Interviewer: The target is a VanZ-like domain-containing protein from an Ignavibacteriales bacterium: MAITTDISDKVNHFGAYGLLSVFLYLNLHFQNKLKLFSKYPGIFTLLIASTYGLLDEIHQMFVPGRSAEFLDWVADFSGSLIAVLITEYLIKKFKQNEIEKSKLKVGTF

The starting nanobody, numbered sequentially like the target, is: QVQLVESGGGLVQAGGSLRLSCAASGFDDDDYNGYWYRQAPGKEREWVAAILDDEGLIEYADSVKGRFTISRDNAKNTVYLQMNSLKPEDTAVYYCYVNDGGEYWGQGTQVTVSA

Designer: All structures and binding outcomes here are computer predictions, not measurements.

Interviewer: In the nanobody's CDR2, L52 rests on target K95 and I99, and L57 on both plus Q96. Which binds more tightly, L52Q/L57S or the starting template?

Designer: The template, in the prediction. The mutant has no reliable pose. Two polar replacements probably remove nonpolar cover from the target helix, though their effects can't be separated.

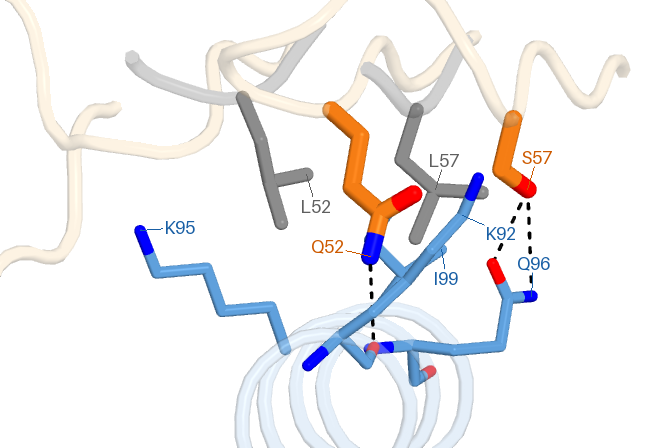
L52Q/L57S near target K95, Q96 and I99, with old side chains gray, new ones orange and target residues blue. Dashes in these pictures mark polar contacts in a single prediction; the text counts only contacts that most of the models share.

Interviewer: D29 in CDR1 touches target K35. Does binding survive D29I/L57V, which also changes that second leucine?

Designer: Yes, predicted binding is about the same, and the template stays. I29 makes no lasting contact, but binder D28 pairs with target K35, perhaps compensating. V57 still covers target Q96 and I99.

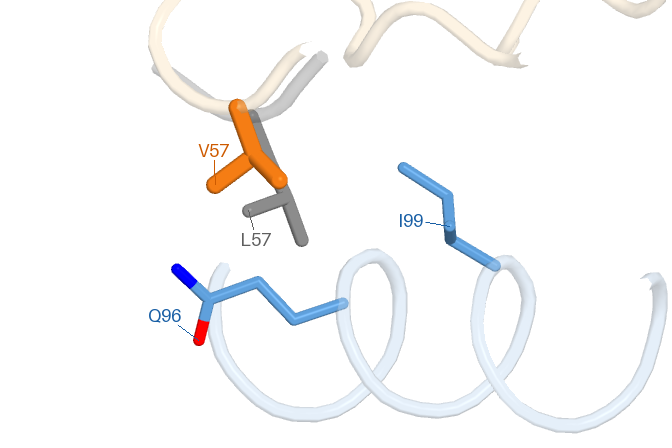
L57V beside target Q96 and I99, with the old binder overlaid on the new pose.

Interviewer: In CDR2, D53 forms a salt bridge with target K95, and D54 lies against it. Is D53W/D54P tolerated without loss of affinity?

Designer: Yes, predicted affinity even improves, making this the template. W53 meets target F30, while P54 sits against H29 and F30 and hydrogen-bonds through its backbone to K95. Covering that aromatic patch may outweigh the lost bridge.

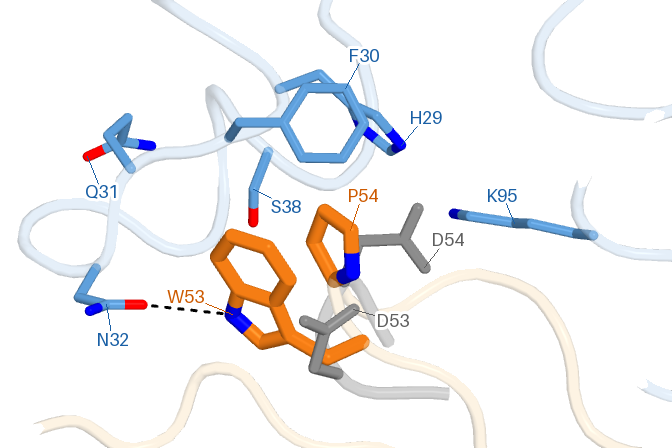
D53W/D54P near target H29, F30 and K95, with the old binder overlaid on the new pose.

Interviewer: Binder D29 now only grazes target N32. How does D29Y affect the favourability of binding?

Designer: It is essentially unaffected in the model, so D29 stays. Tyrosine, like isoleucine, finds no stable partner, suggesting a peripheral position.

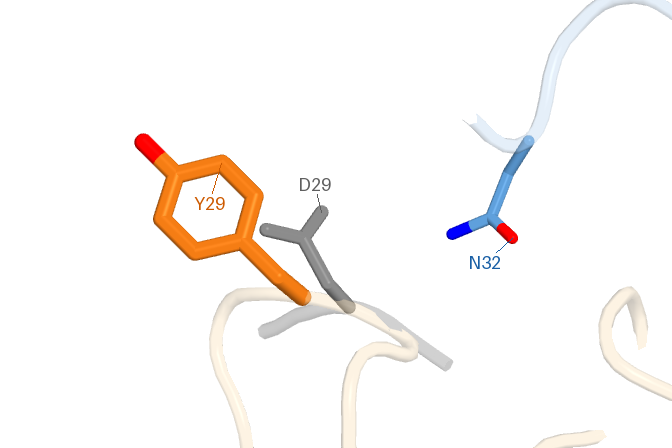
D29Y near target N32.

Interviewer: Y97 in CDR3 leans on target K105. What does Y97Q do to the strength of the complex?

Designer: Nothing notable is predicted, and the template keeps Y97. Glutamine hardly reaches the lysine, but binder E103 now lies along it, possibly filling in.

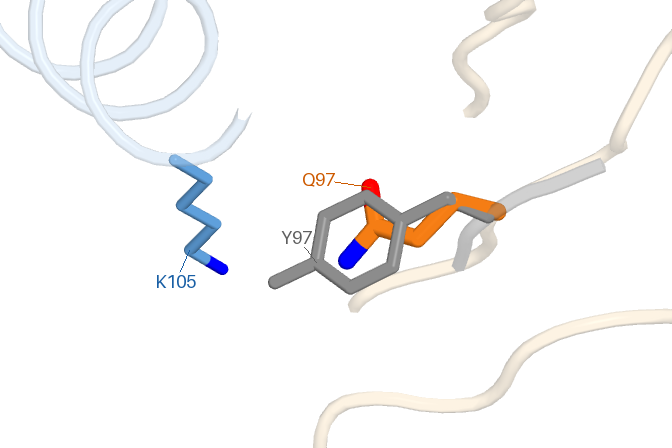
Y97Q beside target K105.

Interviewer: Y35 in CDR1 contacts target S102, and E55 in CDR2 now bridges to target K35. Which binds more tightly, Y35S/E55L or the template?

Designer: The template, by a wide predicted margin. The mutant lacks a dependable pose. Losing the ring, the charge or both could be responsible.

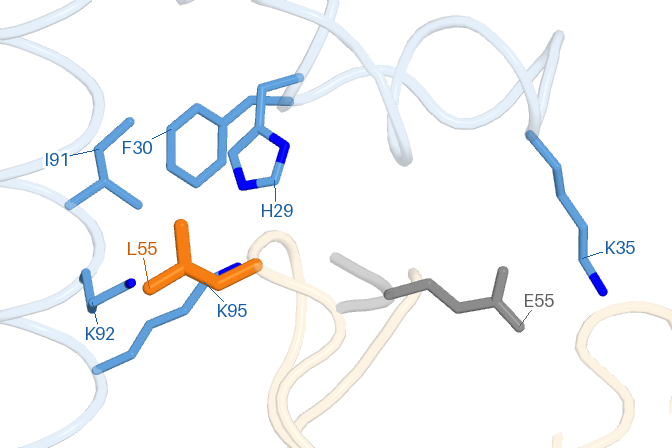
E55L near target H29, K35 and K95, with the mutant overlaid on the earlier design's pose.

Interviewer: With binder E55 paired to target K35 and L57 against target K95 and I99, does binding survive E55D/L57F?

Designer: Yes, it is predicted to improve, and this becomes the template. D55 touches target H29 and bridges to K95, which F57 also lies against, while P54 loses its hydrogen bond. An acid for the lysine's charged tip and a ring for its nonpolar stem plausibly work together.

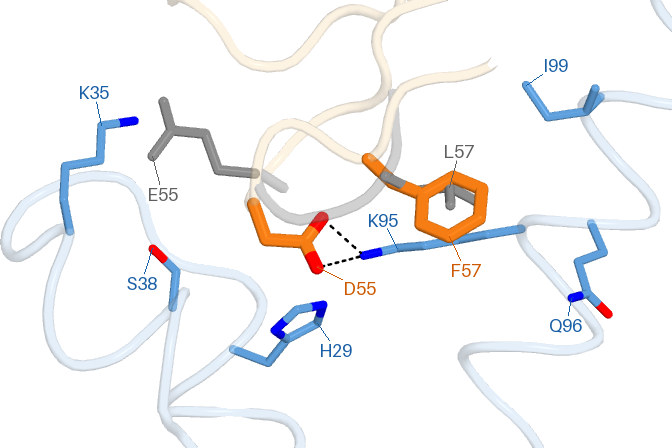
E55D/L57F among target H29, K35, K95 and I99.

Interviewer: Binder L52 still covers target K95 and I99, and Y97 contacts target K105. Is L52Y/Y97Q tolerated?

Designer: No, predicted affinity falls sharply, and no convincing pose emerges. Y97Q alone was neutral on the previous template, so I suspect tyrosine is too bulky at 52.

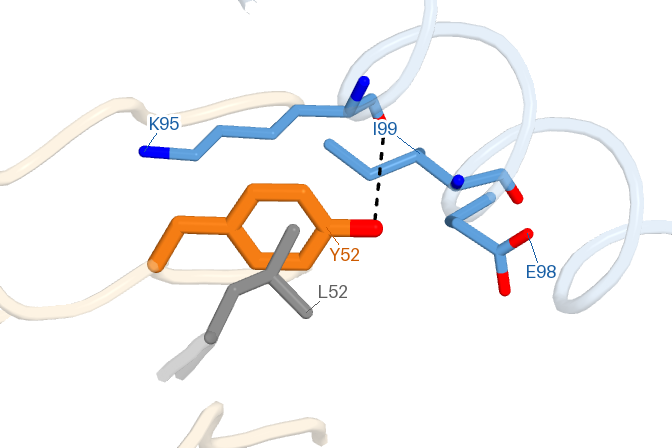
L52Y near target K95, E98 and I99.

Interviewer: Binder P54 nestles against target H29, F30 and S38. How does P54V affect the favourability of binding?

Designer: It drops steeply in the model. Valine keeps target H29 and F30 but loses S38, and binder D55 slips off H29. Proline's constrained backbone may hold the loop in a shape that fits.

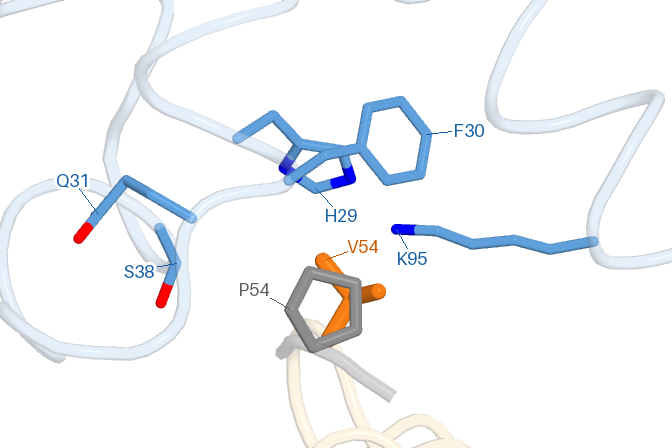
P54V beside target H29, F30 and S38.

Interviewer: Binder D55 touches target H29 and bridges to K95, while Y97 rests on target K105. What does D55Q/Y97I do to the complex?

Designer: It weakens it, as predicted by the model. Q55 keeps target H29 but loses the salt bridge, and I97 has no consistent contact. Since Y97's ring seemed dispensable earlier, the missing charge is the likelier cause.

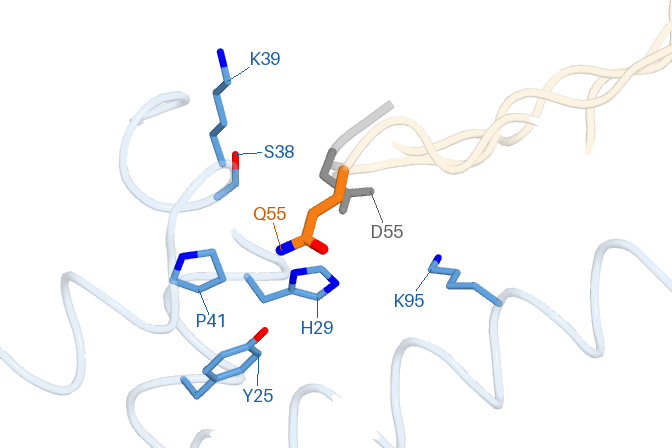
D55Q near target H29, K39 and K95.

Interviewer: Binder W53 lies on target F30, and D55 holds its bridge to target K95. Which binds more tightly, W53Y/D55Q or the template?

Designer: The template is predicted to. Y53 keeps target F30 and adds hydrogen bonds to its backbone and to K95, but Q55 merely brushes K35. Both D55Q mutants lose ground, which implicates the charge without isolating it.

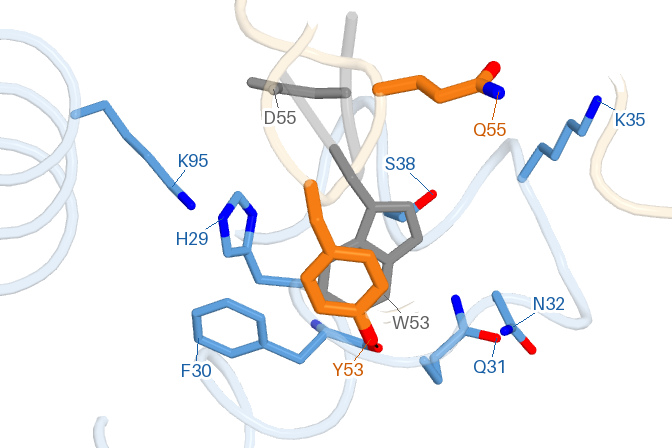
W53Y/D55Q near target F30, K35 and K95.

Interviewer: E59 in CDR2 sits against target I99. Does binding survive E59I?

Designer: No, predicted binding weakens greatly. Isoleucine still touches target I99, but framework W47 loses its packing and hydrogen bond with target S102. The branched side chain may disturb that neighbouring contact.

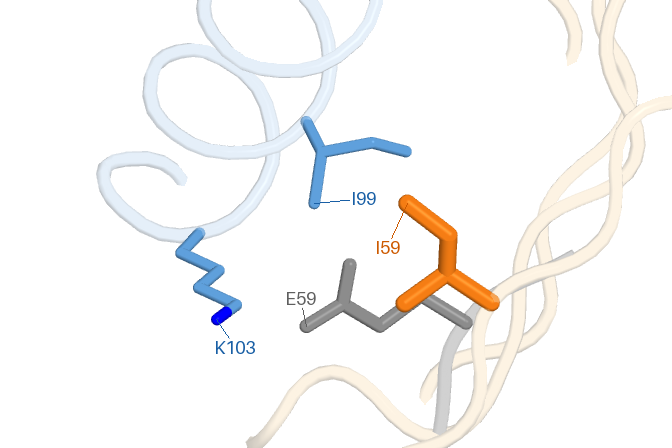
E59I near target I99 and K103.

Interviewer: Back at binder P54, against target H29, F30 and S38, is P54N tolerated?

Designer: No, much of the predicted affinity is lost. Asparagine leaves all three and only skims target N32. Given the valine result, this spot seems to need proline's shape as well as a nonpolar surface.

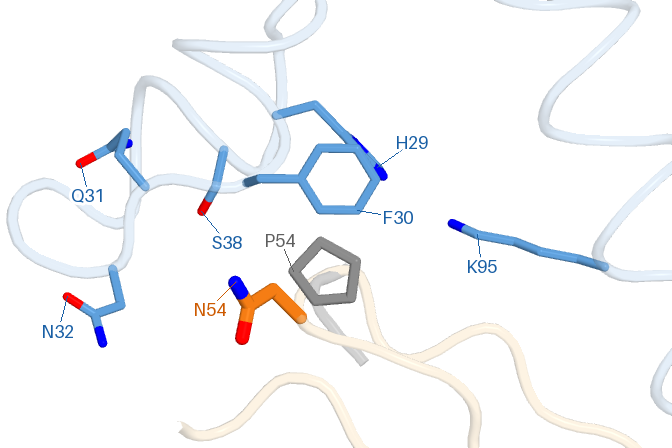
P54N near target H29, F30, N32 and S38.

Interviewer: How does L52F, replacing the leucine over target K95 and I99, affect the favourability of binding?

Designer: It falls a long way in the prediction. Phenylalanine keeps both partners and adds target E98, yet binder W47 loses its hydrogen bond to target S102. The larger ring probably shifts the fit, which could also explain the tyrosine mutant.

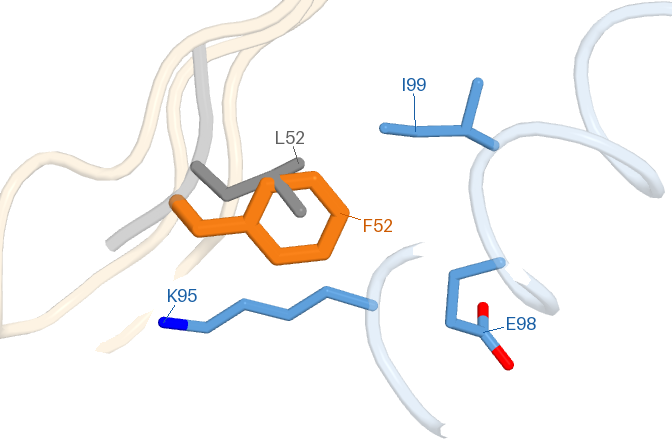
L52F against target K95, E98 and I99.

Interviewer: G56 in CDR2 has no persistent target contact. What does G56D do to the complex?

Designer: The model has it strengthening the complex, so it joins the template. D56 forms a salt bridge with target K35, the former partner of binder E55, apparently at no cost to other contacts.

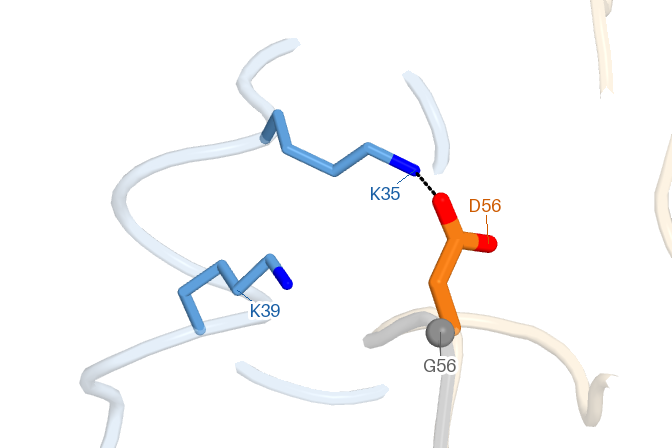
G56D near target K35 and K39.

Interviewer: Neither N99 nor D100 in CDR3 reliably touches the target. Which binds more tightly, N99D/D100E or the template?

Designer: Neither; the predictions look equivalent, and the template stays. E100 remains unengaged, and D99 approaches the like charge of target E98 with no evident penalty.

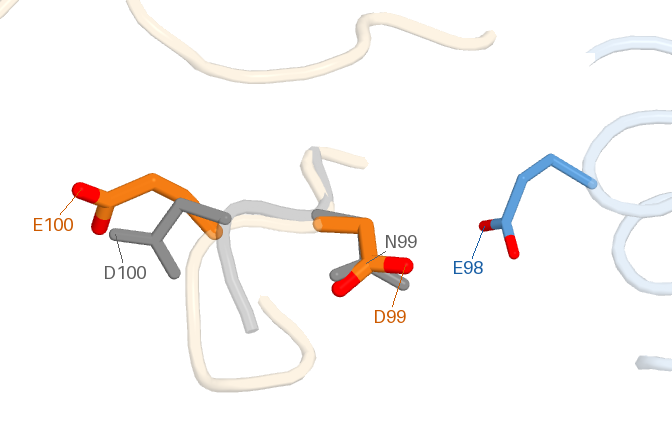
N99D/D100E near target E98.

Interviewer: Which design comes out best overall?

Designer: D53W/D54P/E55D/G56D/L57F, predicted to bind far better than the start, with moderate confidence in its interface: QVQLVESGGGLVQAGGSLRLSCAASGFDDDDYNGYWYRQAPGKEREWVAAILWPDDFIEYADSVKGRFTISRDNAKNTVYLQMNSLKPEDTAVYYCYVNDGGEYWGQGTQVTVSA

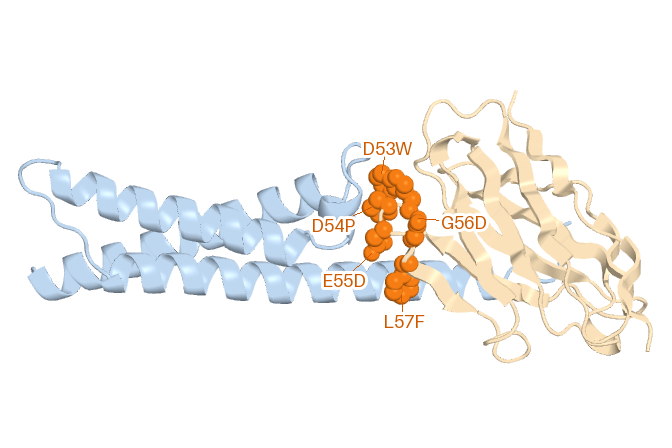
The final complex, with the target pale blue, the binder pale orange and changed side chains as orange spheres.

Interviewer: What does this target want from a binder?

Designer: The predictions favor a closely fitted CDR2. That means leucine at 52 on target K95 and I99, and proline at 54 against target H29, F30 and S38. Aspartates at 55 and 56 answer target K95 and K35. Tryptophan at 53 on target F30 and phenylalanine at 57 on target K95 suit too, though each arrived with another substitution.

The rest of the modelled interface is largely framework: binder W47 and Y37 hydrogen-bond to target S102, and R45, Y95 and W105 contact target F109. Binder positions 29, 97, 99 and 100 look more forgiving. The predictions argue against aromatics at 52, valine or asparagine at 54, isoleucine at 59 and, less certainly, removing the charge at 55.